Editing a nanobody against UPF0102 protein COT89_01865 from Candidatus Colwellbacteria

Target sequence: MSKHIGLGRLGENIAVHYLEKEGHRIIERNYRKRYGELDVVALAPDKTLVFVEVKTVSGPEPRIAGEDQMTTSKLKKLRRMAEIYANNEKDLSNRSWRIDLITITTEGKEARVRHYKNI

Starting nanobody, numbered sequentially along the chain: DVQLVESGGGVVQPGGSLRLSCVASGYSISIFNMGWYRQAPGKEREKVAHIFRDGETLYADSAKGRFTISRDESKNTVYLQMNSLRPEDTAAYYCRAIDIRLNGSYWGQGTLVTVSS

This is the structural model for those sequences.
Amino acid sequence: MSKHIGLGRLGENIAVHYLEKEGHRIIERNYRKRYGELDVVALAPDKTLVFVEVKTVSGPEPRIAGEDQMTTSKLKKLRRMAEIYANNEKDLSNRSWRIDLITITTEGKEARVRHYKNI
Amino acid sequence: DVQLVESGGGVVQPGGSLRLSCVASGYSISIFNMGWYRQAPGKEREKVAHIFRDGETLYADSAKGRFTISRDESKNTVYLQMNSLRPEDTAAYYCRAIDIRLNGSYWGQGTLVTVSS
């Protein structure tokens, strides 16, 4: 139970590094409201507002791959959070926005990053 | 740790100008995204302006064209130049430093701006 606290934080740090290397500008992380959370809020190189969900799993063959953990219900919540964020941040209200998934699969000191755009 | 001290607030007539300053200590502001936020009585805190580590900026619609965020790394200071002030700009203004690499953020204590005739 308690040994998983660091895995999620490690995965988010890896995802942020990946996103910056791919030309994204990170606005903020861990945006929290009563009705949900957004892991990473960024601008893509083309200025699209991107909300990135990060899923981290351990081991070479996880029982459920990170991309398979994104359910229809979870995605609907993320879309609701994204819409609220965009409307409450007035400088962003006229931008296109999308939701991306980044999955981090860790094994020892290695990590595999997969980036799924516009899910 | 990072400490942020805002200054430059005050009372000004509609149409007037103020320049807010946020002096950082502990770390160079070059490693942070910086932002100005405001909170009017009875309202939620809202972002006003944002400056990325690389110097690019974002503004709330209510501030665009009237406010300018900038920074001077040599003075470890972030500024908000506020022009054409309106009564609805009356609020406490807060500086925020965001460390996206370490997933932390720091807030100043705020400086009060009152726009009234």
């Amino acid at each position: 139970m308690s040994k998983h606290i660091g895995l999620g934080r490690l995965g988010e740090n890896i995802a942020v590094h990946y996103l910056e290397k791919e030309g994204h500008r990170i606005i903020e992380r861990n945006y929290r409201k009563r009705y949900g959370e957004l892991d990473v809020v960024a601008l893509a190189p083309d200025k699209t507002l991107v909300f990135v969900e990060v899923k981290t799993v351990s081991g070479p063959e996880p029982r459920i791959a990170g991309e398979d953990q994104m359910t229809t219900s979870k995605l609907k919540k993320l879309r609701r959070m994204a819409e609220i964020y965009a409307n409450n941040e007035k400088d962003l209200s006229n931008r296109s926005w999308r939701i991306d998934l980044i999955t981090i699969t860790t094994e020892g000191k290695e990590a595999r990053v997969r980036h799924y755009k516009n899910i | 740790d990072v400490q942020l001290v805002e200054s430059g607030g005050g009372v000004v007539q509609p149409g007037g100008s103020l320049r807010l300053s946020c002096v950082a200590s502990g770390y160079s502001i070059s490693i942070f995204n910086m932002g100005w936020y405001r909170q009017a009585p009875g309202k939620e805190r809202e972002k006003v302006a944002h400056i990325f580590r690389d110097g690019e900026t974002l503004y709330a619609d209510s501030a665009k064209g009237r406010f300018t965020i900038s920074r001077d790394e040599s003075k470890n200071t972030v500024y908000l130049q506020m022009n054409s002030l309106r009564p609805e700009d009356t609020a406490a203004y807060y500086c925020r430093a965001i460390d996206i690499r370490l997933n932390g953020s720091y807030w100043g204590q705020g400086t009060l701006v009152t726009v009234s005739s």

All structures and outcomes here are computed predictions; none comes from measurement.

1. Problem: In the binder's CDR2, Glu56 rests against target Arg25, while Leu102 in CDR3 has no steady partner. What do p.Glu56Trp and p.Leu102Tyr do to the starting design? Solution: The mutant is predicted to bind more weakly, with no reliable pose. Losing an acid beside an arginine may matter, but the edits cannot be separated.

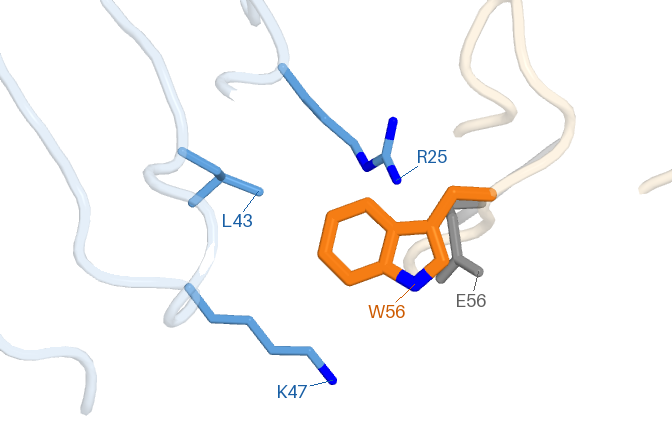
Edit p.Glu56Trp with target Arg25, Leu43 and Lys47; close-ups show old side chains gray, new ones orange and target residues blue. Throughout, dashed lines are the polar contacts of just the one model drawn; some don't hold up in repeat predictions, and the text doesn't count them.

2. Problem: The binder's CDR2 lays Phe52 over target Arg25, Ile27 and Leu43, and forms a salt bridge from Asp54 to that arginine. How do p.Phe52Trp and p.Asp54Gln fare? Solution: The pair is predicted to bind more weakly, and its placement is uncertain. The larger ring may fit poorly, and neutral glutamine cannot keep the salt bridge.

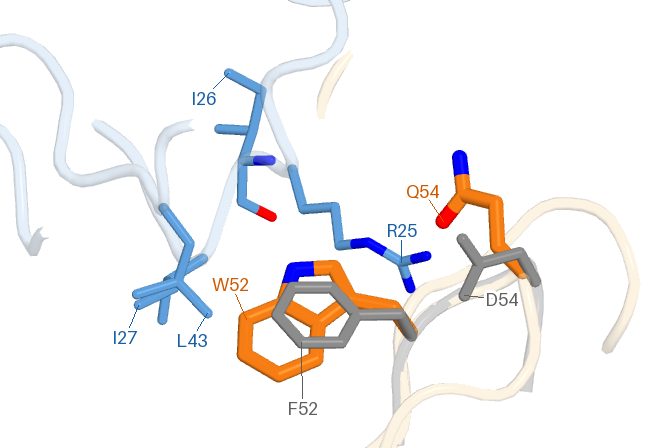
Edits p.Phe52Trp and p.Asp54Gln, overlaid on the earlier pose, with target Arg25, Ile26, Ile27 and Leu43.

3. Problem: Binder Tyr59 (CDR2) has a backbone hydrogen bond with target Asp91, and binder Ile98 (CDR3) grazes target Ile27. What follows from p.Tyr59Ala with p.Ile98Ala? Solution: This mutant is predicted to bind more weakly and finds no dependable pose. Alanine keeps the backbone, so lost side-chain bulk at either site is a plausible cause.

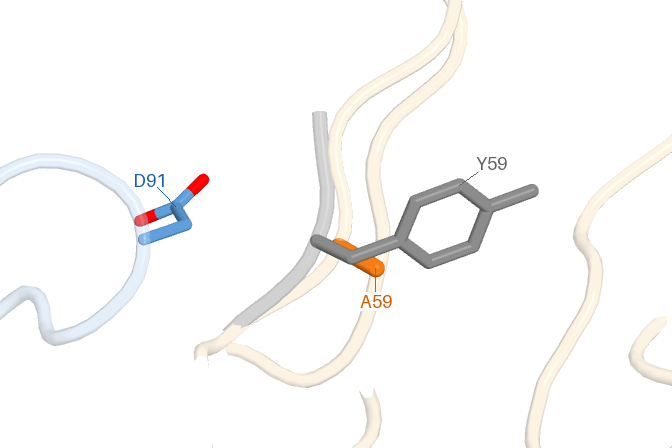
Edit p.Tyr59Ala, overlaid on the earlier pose, with target Asp91.

4. Problem: Binder Leu102 makes no lasting contact with the target. What does p.Leu102Phe do alone? Solution: Predicted binding is about unchanged, so the starting design remains the current lead. Phe102 gains a backbone hydrogen bond with target Arg9, but the ring itself seems to add little.

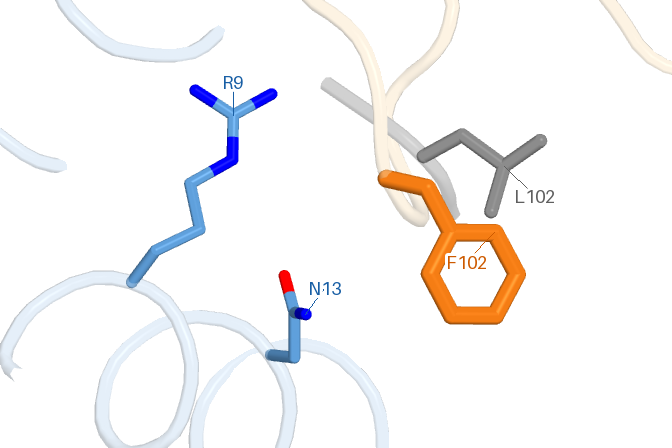
Edit p.Leu102Phe with target Arg9 and Asn13.

5. Problem: Binder Leu58 (CDR2) sits against target Ile27 and Leu43, and binder Ile98 brushes the same isoleucine. What about p.Leu58Pro with p.Ile98Thr? Solution: Together they give a design predicted to bind more weakly, without a settled pose. Proline shortens a hydrophobic contact and constrains the backbone, while threonine adds polarity; either could be responsible.

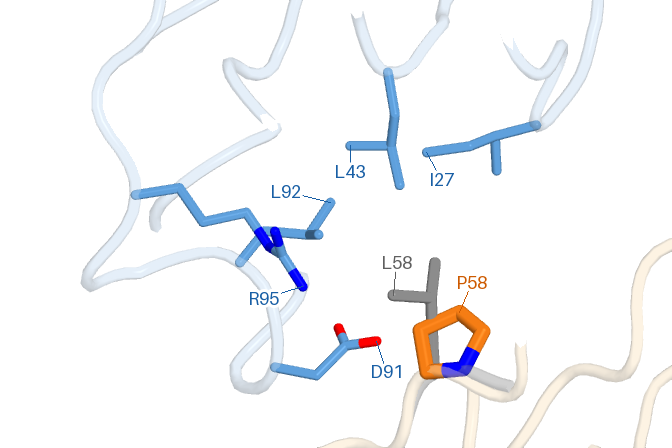
Edit p.Leu58Pro, overlaid on the earlier pose, with target Ile27, Leu43, Asp91, Leu92 and Arg95.

6. Problem: Binder Phe52 covers target Arg25, Ile27 and Leu43; binder Ile100 (CDR3) meets target Ile26 and has a backbone hydrogen bond with target Arg29. What comes of p.Phe52Tyr and p.Ile100Val? Solution: Though both are conservative, the mutant is predicted to bind more weakly, and no clear pose emerges. A hydroxyl may be unwelcome on this hydrophobic patch, or valine may be too short.

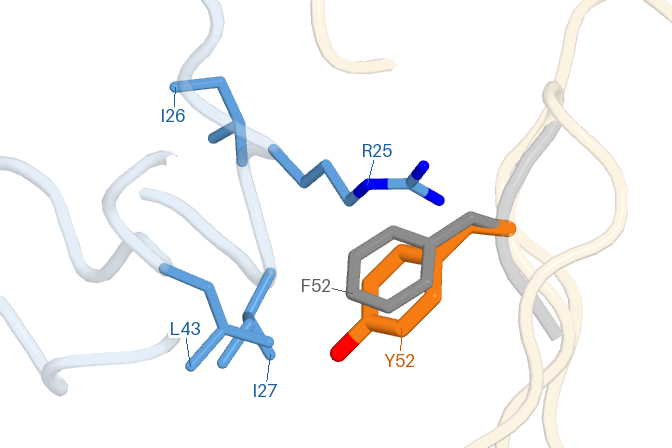
Edit p.Phe52Tyr, overlaid on the earlier pose, with target Arg25, Ile26, Ile27 and Leu43.

7. Problem: Binder Glu56 leans on target Arg25, and binder Ile98 lightly touches target Ile27. How does p.Glu56Ile with p.Ile98Thr compare? Solution: It is predicted to bind more weakly, with an unresolved pose. Both positions have featured in earlier setbacks, always with a second edit, so neither can be singled out.

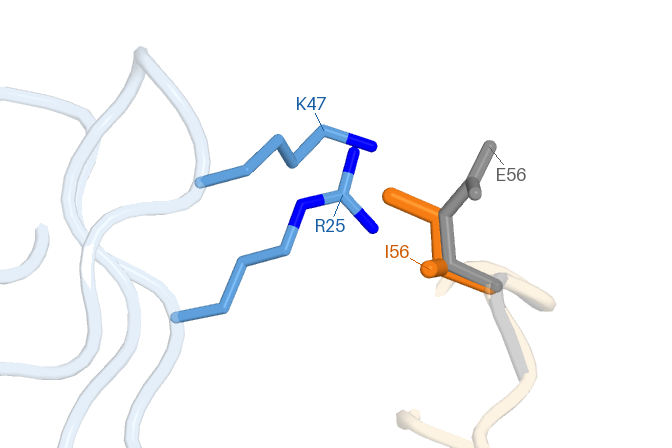
Edit p.Glu56Ile, overlaid on the earlier pose, with target Arg25 and Lys47.

8. Problem: Binder Tyr59 bonds to target Asp91 through backbone, and binder Arg101 (CDR3) skims target Asn13 and Arg29. What is the effect of p.Tyr59Arg and p.Arg101Lys? Solution: The mutant is predicted to bind more tightly and becomes the current lead, carrying both edits. Arg59 only grazes target Asp91, Lys101 keeps the same faint contacts, and binder Glu44, in the framework, gains a salt bridge with target Lys33. A positive charge near the aspartate may help, though neither edit is isolated.

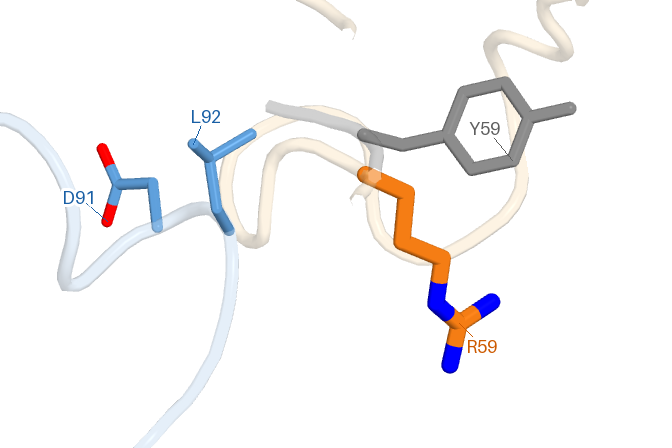
Edit p.Tyr59Arg with target Asp91 and Leu92.

9. Problem: Binder Phe32 (CDR1) has no steady target contact; binder Asn103 (CDR3) lies against target Arg29 and hydrogen-bonds to target Asn30. What do p.Phe32Leu and p.Asn103Arg do? Solution: Against the current lead, the mutant is predicted to bind more weakly. Arg103 keeps the hydrogen bond and forms a salt bridge with target Glu12, but presses on the like-charged target Arg9 and Arg29. Leu32 finds no partner. Binder Lys47 loses its salt bridge with target Glu28, and binder His50 leaves target Ile27, suggesting a shift that either edit could cause.

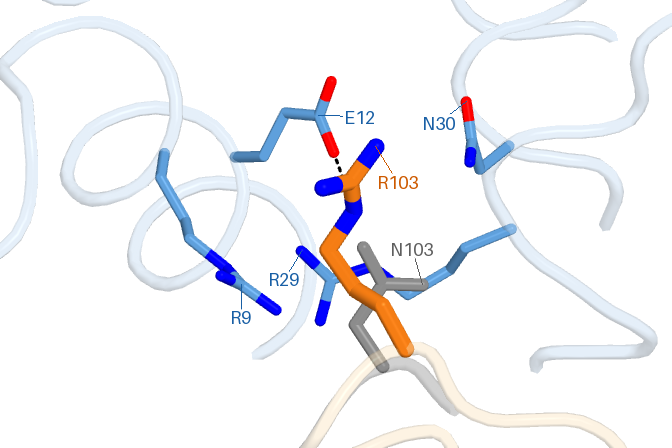
Edit p.Asn103Arg with target Arg9, Glu12, Arg29 and Asn30.

10. Problem: Binder Glu56 lies alongside target Arg25. What happens with p.Glu56Tyr alone? Solution: The result is predicted to bind more weakly. Yet Tyr56 reaches target Arg25, Leu43 and Lys47 and hydrogen-bonds to target Arg95, while binder Asp54 and Arg59 also gain contacts. These additions do not explain the loss; an acid may simply suit such basic surroundings better than a ring.

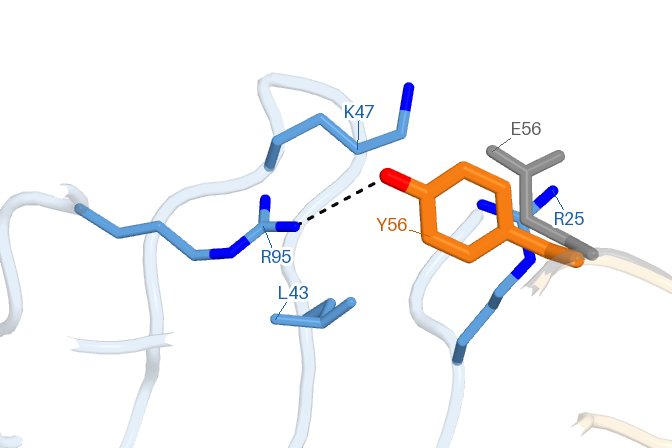
Edit p.Glu56Tyr with target Arg25, Leu43, Lys47 and Arg95.

11. Problem: Next to binder Phe52, which covers target Arg25, Ile27 and Leu43, binder Arg53 forms a salt bridge with target Glu20. How do p.Phe52Val and p.Arg53Gly fare? Solution: They leave a design predicted to bind far more weakly, with no trustworthy pose. Shrinking the ring and removing the charge probably strips away neighboring anchors, in unknown shares.

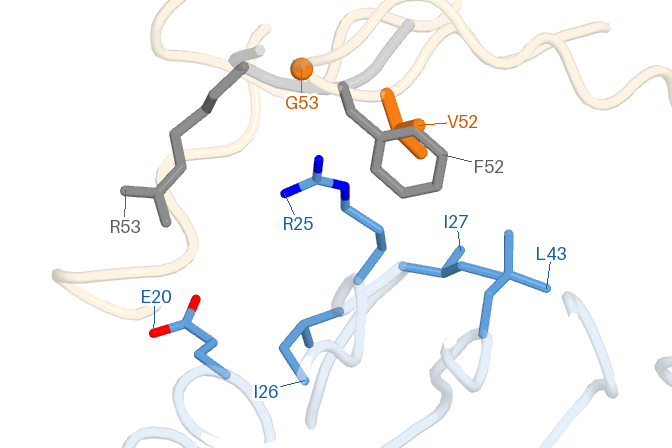
Edits p.Phe52Val and p.Arg53Gly with target Glu20, Arg25, Ile26, Ile27 and Leu43.

12. Problem: Binder Asp54 and Glu56 both engage target Arg25, by a salt bridge and by packing respectively. What follows from p.Asp54Glu and p.Glu56Ala? Solution: This mutant is predicted to bind much more weakly and cannot be placed reliably. One acid is lengthened and the other removed, so both geometry and charge around the arginine may suffer.

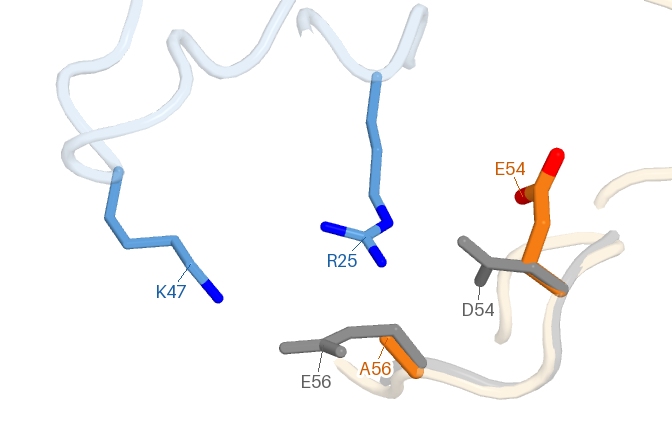
Edits p.Glu56Ala and p.Asp54Glu, overlaid on the earlier pose, with target Arg25 and Lys47.

13. Problem: The ring of binder Phe52 spans target Arg25, Ile27 and Leu43. What does p.Phe52Gln do by itself? Solution: With this single edit, the binder is predicted to bind far more weakly, and its pose becomes uncertain. A flexible, polar amide is probably a poor cover for a hydrophobic patch. The position matters in its own right.

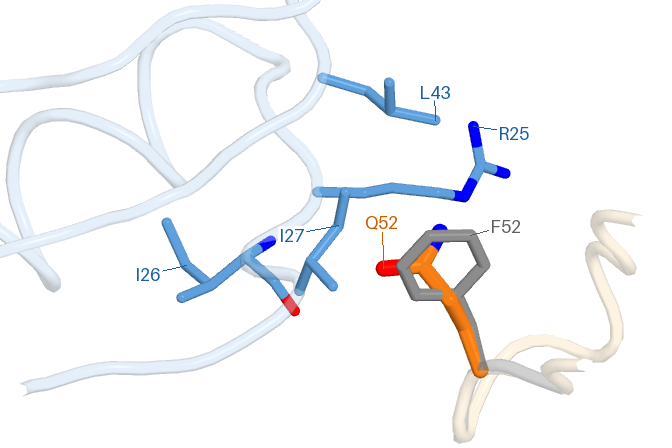
Edit p.Phe52Gln, overlaid on the earlier pose, with target Arg25, Ile26, Ile27 and Leu43.

14. Problem: Binder Glu56 contacts target Arg25, and binder Asn103 contacts target Arg29 and Asn30. What if p.Glu56Tyr is joined by p.Asn103Asp? Solution: The combination is predicted to bind much more weakly, without a convincing pose. The tyrosine alone cost less on the same lead, so Asp103 seems to add to the damage, perhaps by bringing negative charge near target Glu12.

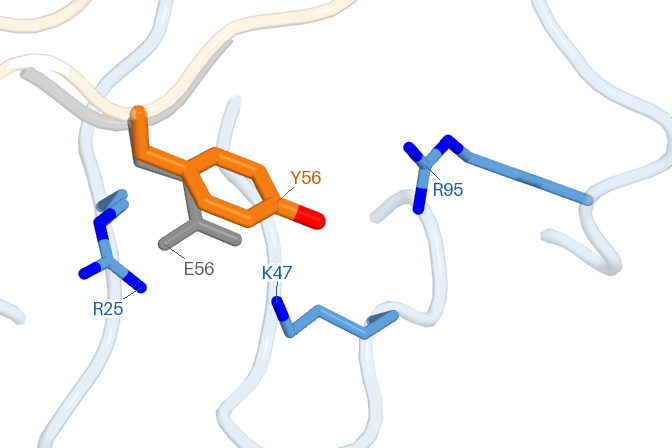
Edit p.Glu56Tyr, overlaid on the earlier pose, with target Arg25, Lys47 and Arg95.

15. Problem: In CDR3, binder Lys101 brushes target Asn13 and Arg29, and binder Gly104 has no steady partner. What comes of p.Lys101Arg and p.Gly104Thr? Solution: Predicted to bind more tightly, this mutant becomes the current lead, restoring the original Arg101 and keeping Arg59. Contacts do not account for the gain: Arg101 touches as lightly as lysine, and Thr104 makes no lasting contact. Replacing glycine might stiffen the loop, but that edit is not tested alone.

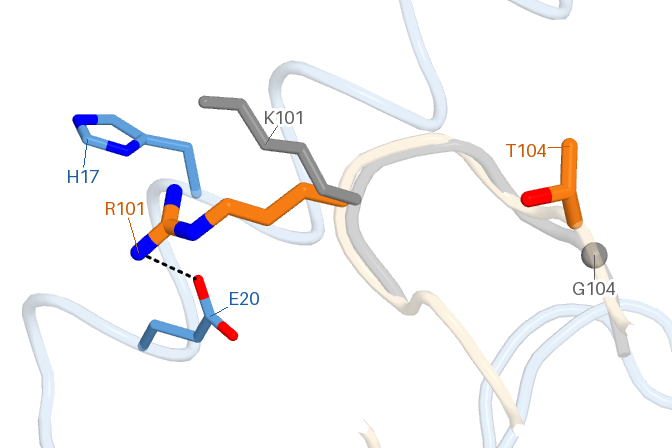
Edits p.Lys101Arg and p.Gly104Thr with target His17 and Glu20.

16. Problem: Binder Asn103 still rests on target Arg29 and hydrogen-bonds to target Asn30. What does p.Asn103Arg do alone on the current lead? Solution: Here it is predicted to bind more tightly, and the edit is kept. Arg103 retains the hydrogen bond, forms a salt bridge with target Glu12 and lies against target Arg9, Glu12, Arg29 and Asn30. Binder Ile98 gains contact with target Glu28, while binder Glu44 loses its salt bridge. The gains apparently outweigh repulsion from target Arg9, Arg29 and Arg32. Mutant 9 differs in having binder Leu32, Lys101 and Gly104, so context seems to matter.

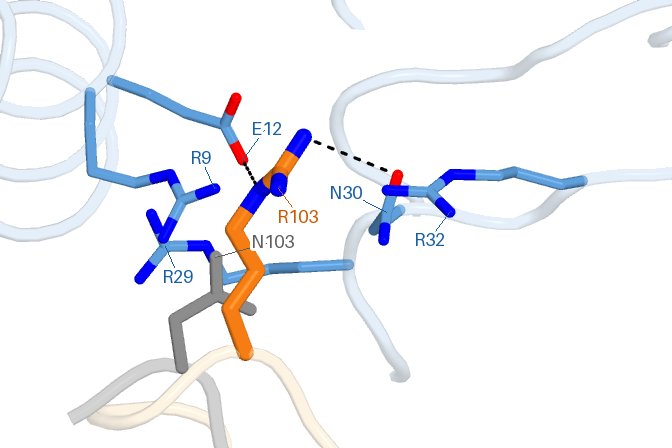
Edit p.Asn103Arg with target Arg9, Glu12, Arg29, Asn30 and Arg32.

Mutant 16 is the best design overall. It carries p.Tyr59Arg, p.Asn103Arg and p.Gly104Thr, has a confidently modelled interface, and is predicted to bind far more tightly than the starting nanobody.

Final sequence: DVQLVESGGGVVQPGGSLRLSCVASGYSISIFNMGWYRQAPGKEREKVAHIFRDGETLRADSAKGRFTISRDESKNTVYLQMNSLRPEDTAAYYCRAIDIRLRTSYWGQGTLVTVSS

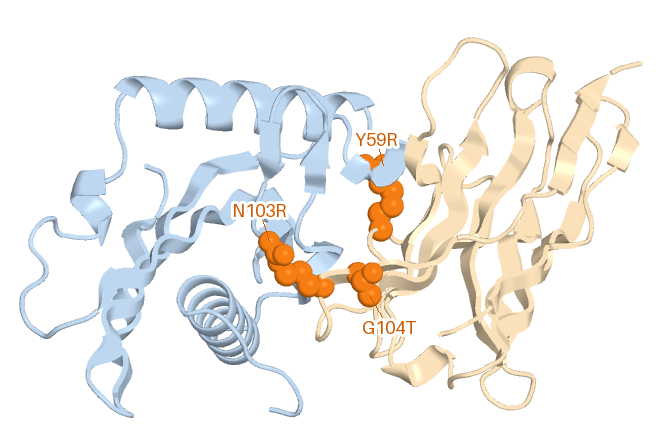
The final complex, with the target pale blue, the binder pale orange and side chains that differ from the start as orange spheres.

The predictions favor a binder that covers the strand patch of target Arg25, Ile27 and Leu43 with phenylalanine at 52 and leucine at 58, supported by binder His50. Around it they favor complementary charges: binder Asp54 and Glu56 beside target Arg25, binder Arg53 at target Glu20, and binder Arg96 at target Glu28. Binder Asn33 hydrogen-bonds to the backbone of target Ile26 and Ile27, while binder Ile98 and Ile100 supply hydrophobic packing nearby. Of these positions, only 52 and 56 are tested singly.

The predictions also favor a long, positive side chain at binder position 103 reaching target Glu12, at least with binder Phe32, Arg101 and Thr104 present. Binder Arg59 near target Asp91 and Thr104 each arrive in a favorable pair of edits. The changes to avoid, on this computed evidence, are replacing binder Phe52, removing the acid at 56, adding one at 103, and trimming the hydrophobic side chains at 58, 98 and 100, although those last edits are seen only in pairs.